User: The target is a fibronectin type-II domain-containing protein from Artiodactyla.

Target sequence: EGKCFFPFRYRDGIFYDCVQFKVKHKWCSLNETYEGYWKYCSEEDFAKCVFPFWYRRLIYWECTEDGDSFGKAWCSLTRNYNKDRIWKYCD

Starting antibody Fv: VH: QVQLVQSGAEVKKPGASVKVSCKASGYTFTSYSIHWVRQAPGQGLEWMGYIDPKSGSTKYHQNFKDRVTMTRDTSISTAYMELSRLRSDDTAVYYCARLDGDPDSDDMEEYWGQGTTVTVSS VL: DIVMSQSPSSLSASVGDRVTITCKSSQSLTLESLGKNFLAWYQQKPGKSPKLLIYWADKLQSGVPDRFSGSGSGTDFTLTISSLQPEDFATYYCQQSYREYTFGQGTKLEIK

The predicted pose of the binder on its target:
Amino acid sequence: EGKCFFPFRYRDGIFYDCVQFKVKHKWCSLNETYEGYWKYCSEEDFAKCVFPFWYRRLIYWECTEDGDSFGKAWCSLTRNYNKDRIWKYCD
Amino acid sequence: QVQLVQSGAEVKKPGASVKVSCKASGYTFTSYSIHWVRQAPGQGLEWMGYIDPKSGSTKYHQNFKDRVTMTRDTSISTAYMELSRLRSDDTAVYYCARLDGDPDSDDMEEYWGQGTTVTVSS
Amino acid sequence: DIVMSQSPSSLSASVGDRVTITCKSSQSLTLESLGKNFLAWYQQKPGKSPKLLIYWADKLQSGVPDRFSGSGSGTDFTLTISSLQPEDFATYYCQQSYREYTFGQGTKLEIK
């Protein structure tokens, strides 16, 4: 089966969570650069929010819409978003 | 240069609402949150909440969340704070402020409006 | 809500004095993973907006005289003015940004 590799490269993008391209379910690469080895994601495979995280001057203890032009809630995947800039939308 | 210019003083009766404006200039309005802080006569500073102008998202302090509404109009770089069901103890100077630092800098740049006096009396 | 308590509530001092104001929070303001204390100090003169003096407990804001300094971590913080000047008579507030924002009740510094 294998374990999701994050981040992974697919085409011209870098992904830190499971993706949904041209298939019905979300999937991840099993290698750093996608070479045809992949799996569908189960619940344990999805990237998880890191709380608390530091964004701008504030500490966030939950998902936030702050700074998102679409008004969608998001979270950092690291404790220091200001440095790492790695994030995902919350459902 | 960054400026936050607030609307003028207001006199209101108990039960009414007040809407204070805060016009920003000298920076990209949607890049920084606008906070609202009030100060009753002879009293300390009281944080009311903030609005993120990019998303329109707000966070209100528990003491105000039932009565305060913060909004913005990005086309004129203006934030608004509306407080409803006014009481005499809402008499205060209301400040808007850009309190967020630049995430790419270690330096903290804060800017405050000049304050808007709201008087609530019968 | 994180409660911020300042001591003293008021203080009389003379020009040239060393002044110390303390601030205590109801819970730690230190985020260990970042090594930062989410505590700021503000000065406010009558009829004026507050002015940031110190952020992250001990970082001096640009343009603030170096007679101002901040120290502390966790729950206990101190603002020090090493040699009081006439323009330093004001009210001082600590403020936490660890969870939302909360100001201390203020310390009024008056000329003796």

Every structure and effect on binding here comes from computation rather than experiment.

Numbering runs sequentially along each chain, with H: and L: marking the antibody's heavy and light chains and no prefix on target residues. What happens in the first trial, Y to R at position L:98?

Model: Predicted binding is weaker, so the starting design remains the current lead. L:Y98, in CDR-L3, rests against the target's I59 and W61 and makes a backbone hydrogen bond to W61. The arginine variant cannot be placed reliably, but a flexible, charged side chain probably suits this hydrophobic patch less well than a ring.

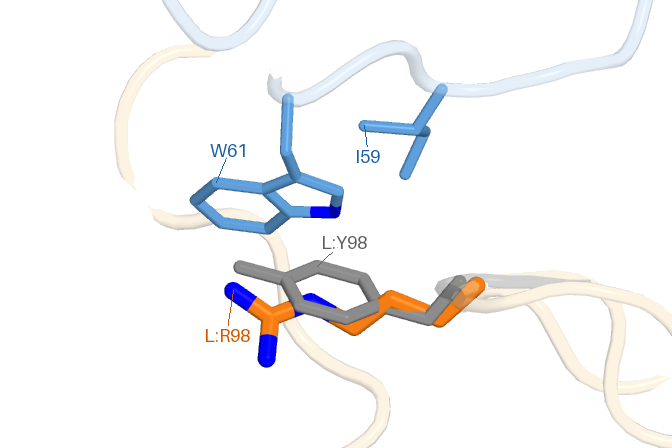
Y to R at position L:98, with the old side chain gray, the new one orange and target I59 and W61 blue. The close-ups each come from a single predicted structure, whose polar contacts are dashed; some don't hold up in repeat predictions, and the text doesn't count them.

User: What about K to D at position H:59?

Model: It underperforms in silico and is dropped. H:K59, in CDR-H2, forms a salt bridge with E62. The variant's geometry is uncertain, though an acid facing E62 would plausibly be repelled.

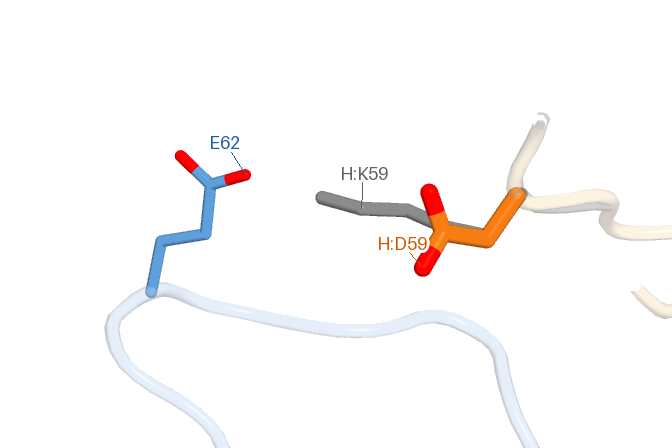
K to D at position H:59, with target E62.

User: And S to V at position L:97?

Model: Predicted binding is about the same, so serine stays. Either residue at this CDR-L3 site only grazes I59. The H:K59 salt bridge to E62 and the L:Y98 contact with I59 both disappear, suggesting that neither is essential.

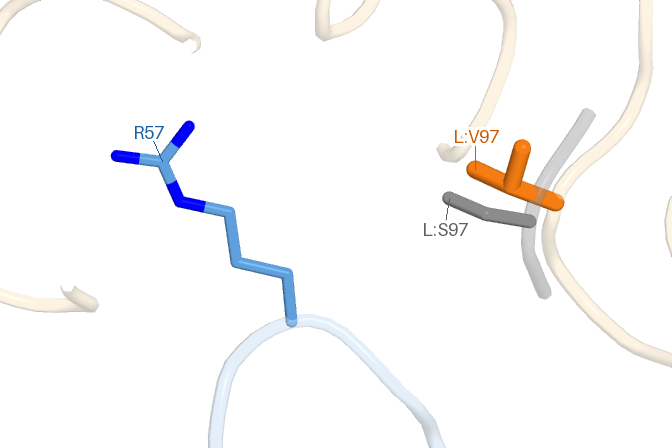
S to V at position L:97, with target R57.

User: How does E to M at position H:110 fare?

Model: It is computed to be neutral and is not kept. H:E110, in CDR-H3, forms a salt bridge with R57, whereas methionine finds no consistent partner. The H:K59 bridge to E62 also goes. The contacts don't explain why these losses are tolerated.

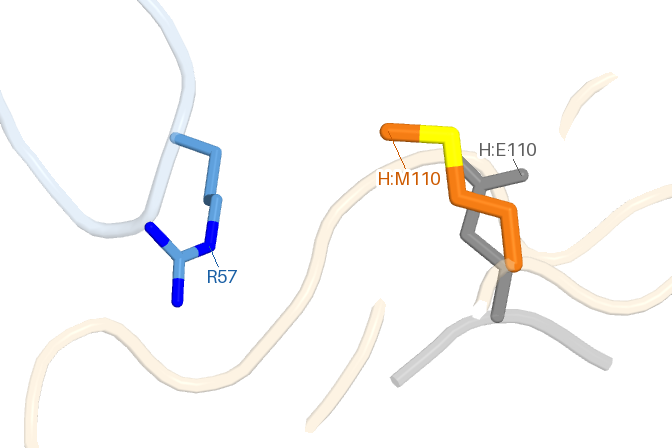
E to M at position H:110, with target R57.

User: What does S to N at position H:31 do?

Model: It brings no clear predicted change, and the current lead stands. Both residues hydrogen-bond to R56 through the CDR-H1 backbone, which may be why the side chain matters little. An added contact between H:K54 and D68 gives no evident benefit.

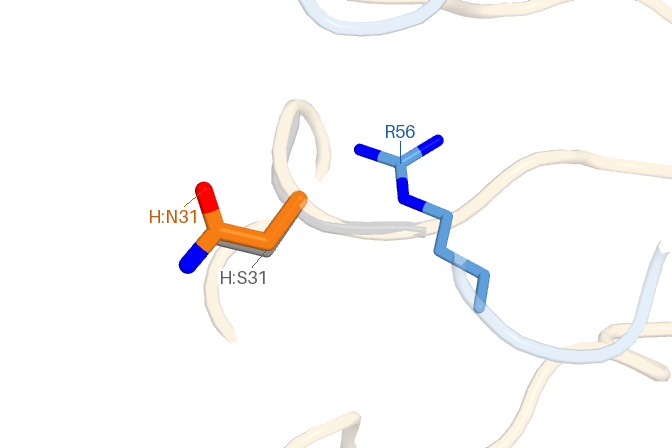
S to N at position H:31, with target R56.

User: And Y to F at position L:98?

Model: It roughly matches the current lead in silico, so tyrosine stays. Phenylalanine still lies against I59 and W61. The backbone bond to W61 and the H:K59 salt bridge are lost, while H:S33 gains a hydrogen bond to R56. Alongside the arginine result, this suggests that the ring matters more than its hydroxyl.

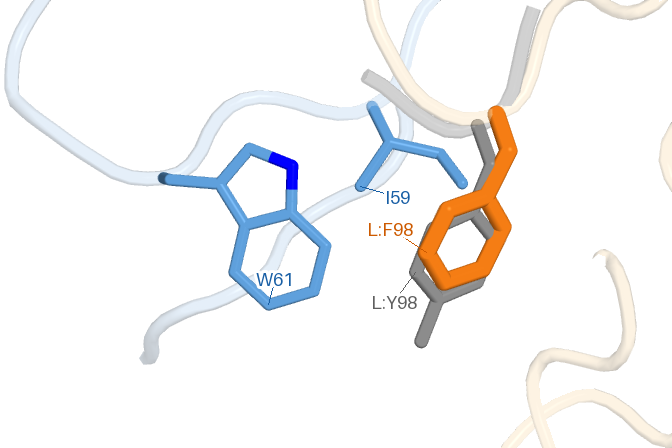
Y to F at position L:98, with target I59 and W61.

User: What comes of Y to W at position H:50?

Model: The mutation is predicted to diminish binding and is set aside. H:Y50, in CDR-H2, sits against L58 and D66 and hydrogen-bonds to D66. There is no dependable model of the tryptophan complex, but the larger ring lacks that hydroxyl and may crowd the site.

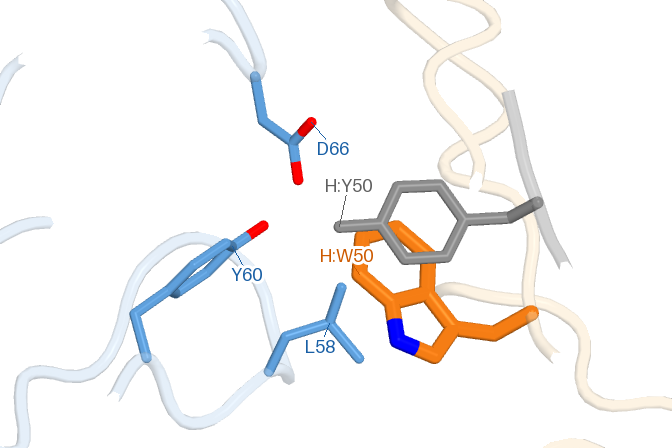
Y to W at position H:50, with target L58, Y60 and D66.

User: How about Y to M at position L:101?

Model: Predicted binding holds level, and the mutation is not adopted. In CDR-L3, tyrosine's packing against L58 gives way to glancing contacts with R57 and L58. H:S33 picks up a hydrogen bond to R56, which might compensate.

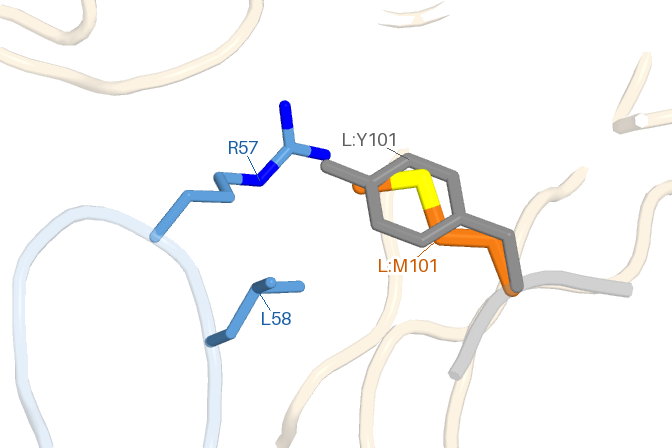
Y to M at position L:101, with target R57 and L58.

User: What about L to F at position L:34?

Model: This variant outperforms in silico and becomes the current lead. In CDR-L1, leucine touches W54 and N80, whereas phenylalanine reaches F53, W54, I59 and R79. The broader ring probably covers this largely hydrophobic surface more fully.

Shifts elsewhere may contribute. H:S33 and the backbone of H:T30 gain hydrogen bonds to R56, and H:H35 meets L58. Packing is lost between H:S55 and E65, L:K36 and W54, and L:Y98 and I59.

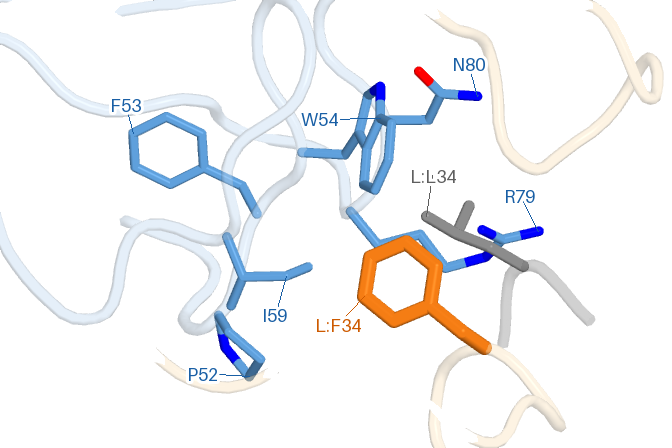
L to F at position L:34, with target P52, F53, W54, I59, R79 and N80.

User: And L to F at position H:99?

Model: It is a predicted gain and joins L:F34 in the current lead. Both side chains at this CDR-H3 site press against R57, so the contacts alone don't explain the difference. An aromatic face can attract arginine's flat, positively charged group, which is one possible reason.

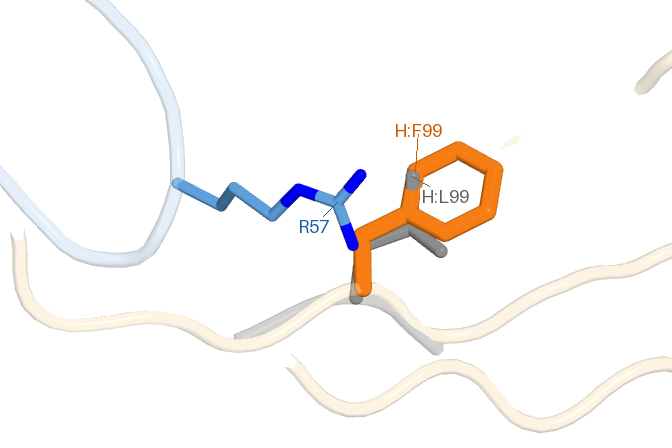
L to F at position H:99, with target R57.

User: What happens with D to F at position H:52?

Model: Predicted binding is far weaker, so aspartate stays. H:D52, in CDR-H2, forms a salt bridge with R56, hydrogen-bonds to the G67 backbone and lies against D66 despite their like charges. The variant has no trustworthy placement, but phenylalanine cannot supply those polar bonds and may be too bulky here.

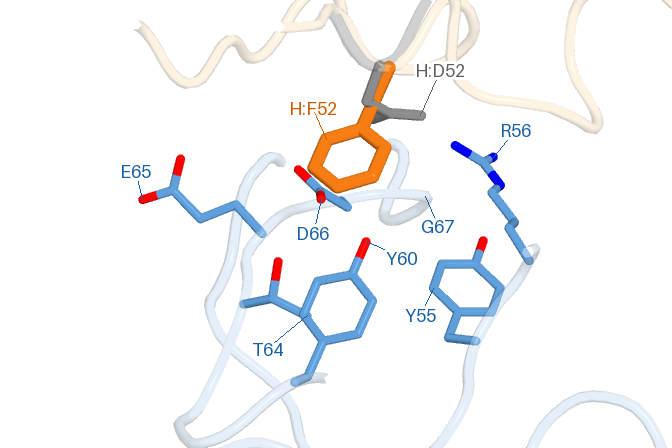
D to F at position H:52, overlaid on the earlier design's pose, with target residues including R56, D66 and G67.

User: How does E to D at position H:110 compare?

Model: It is predicted to boost binding and is carried into the current lead. Glutamate both packs against R57 and forms a salt bridge with it, while aspartate keeps only the bridge. Elsewhere, L:W56 comes against W54. Since methionine is neutral in the starting design, the benefit may reflect a shorter side chain's fit more than charge alone.

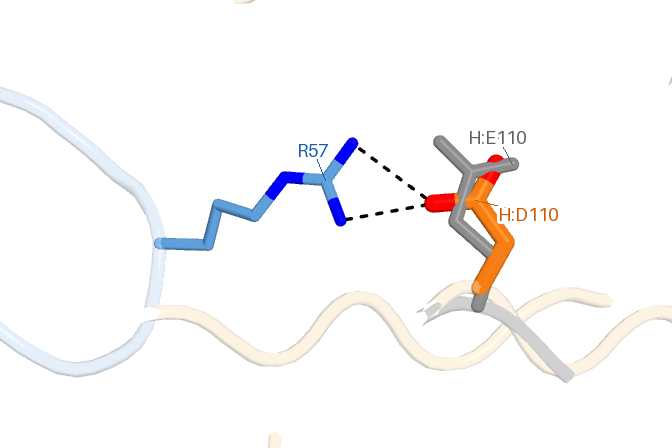
E to D at position H:110, with target R57.

User: And S to D at position H:33?

Model: It is computed to be unfavorable and is dropped. This CDR-H1 residue trades its hydrogen bond to R56 for a salt bridge, but also brings negative charge near D66. With H:D52 already close to D66, repulsion may outweigh the new attraction.

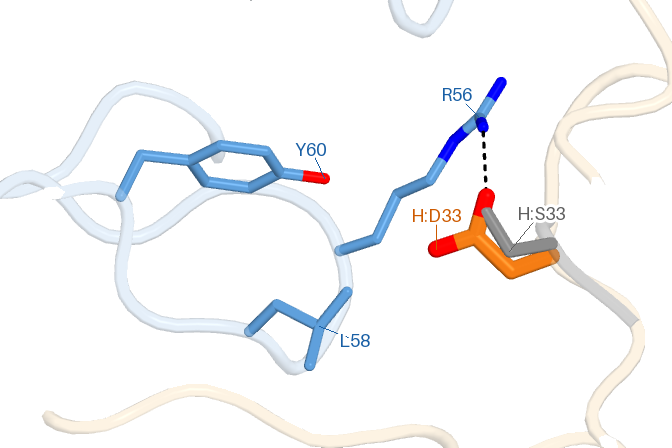
S to D at position H:33, with target R56, L58 and Y60.

User: What does K to R at position H:59 do?

Model: Predicted binding is essentially unchanged, so lysine stays. In the current lead it only brushes E62, as does arginine. Keeping the positive charge presumably avoids the repulsion suspected with aspartate.

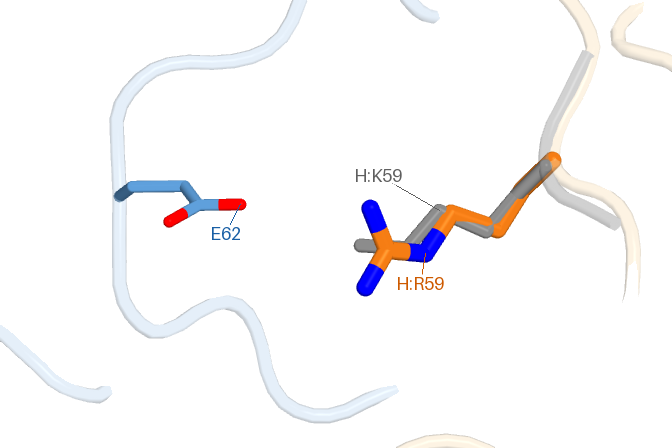
K to R at position H:59, with target E62.

User: What about F to V at position H:99?

Model: That is a large predicted loss, and phenylalanine is retained. Valine scarcely reaches R57, where the ring sits snugly. The H:S33 hydrogen bond to R56 also disappears, as do the H:G101 backbone bonds to W54 and N82. A short, branched residue may leave the surrounding loop poorly supported.

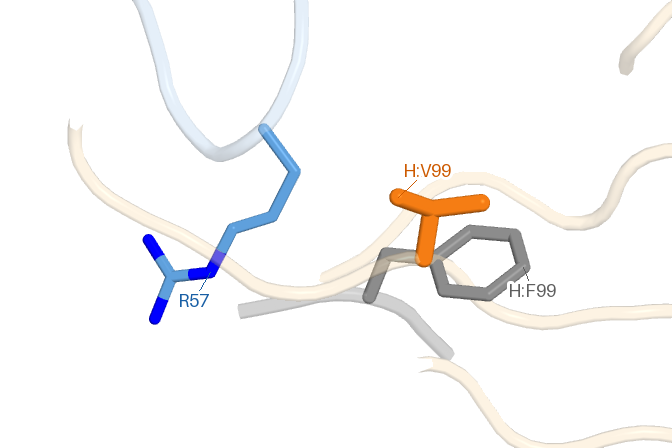
F to V at position H:99, with target R57.

User: Which design comes out best, and what does this target want from a binder?

Model: The best carries L to F at position L:34, L to F at position H:99 and E to D at position H:110. It far outperforms the starting design in silico, with moderate confidence in its modelled interface.

Its sequence: VH: QVQLVQSGAEVKKPGASVKVSCKASGYTFTSYSIHWVRQAPGQGLEWMGYIDPKSGSTKYHQNFKDRVTMTRDTSISTAYMELSRLRSDDTAVYYCARFDGDPDSDDMEDYWGQGTTVTVSS VL: DIVMSQSPSSLSASVGDRVTITCKSSQSLTLESFGKNFLAWYQQKPGKSPKLLIYWADKLQSGVPDRFSGSGSGTDFTLTISSLQPEDFATYYCQQSYREYTFGQGTKLEIK

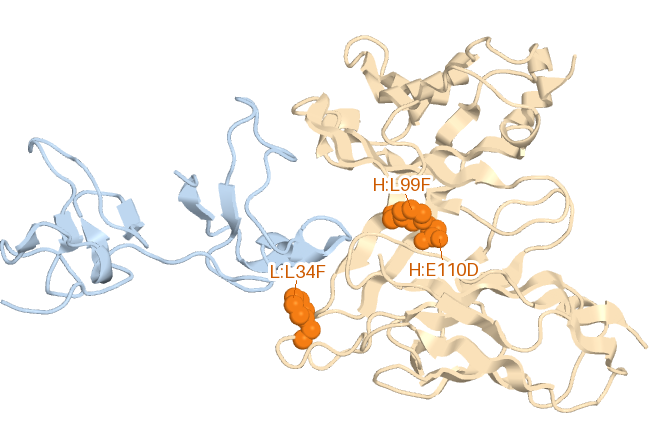
The whole final complex, with the target pale blue, the binder pale orange and side chains that differ from the start as orange spheres.

The predictions favor a binder that surrounds the target's R56 and R57. R56 pairs with the acid H:D52 and takes hydrogen bonds from CDR-H1, including one from the small, neutral H:S33. R57 is best served by an aromatic ring at H:99 and a short acid at H:110. The hydrophobic surface of W54, I59 and W61 suits aromatic residues at L:34 and L:98, while tyrosine at H:50 spans L58 and D66.

Positions H:31, L:97 and L:101 tolerate the mutations tried, and H:59 accepts lysine or arginine. The predictions argue against acids at H:33 or H:59, near the target's own acids, and against arginine at L:98 or tryptophan at H:50. They most strongly disfavor phenylalanine at H:52 and valine at H:99.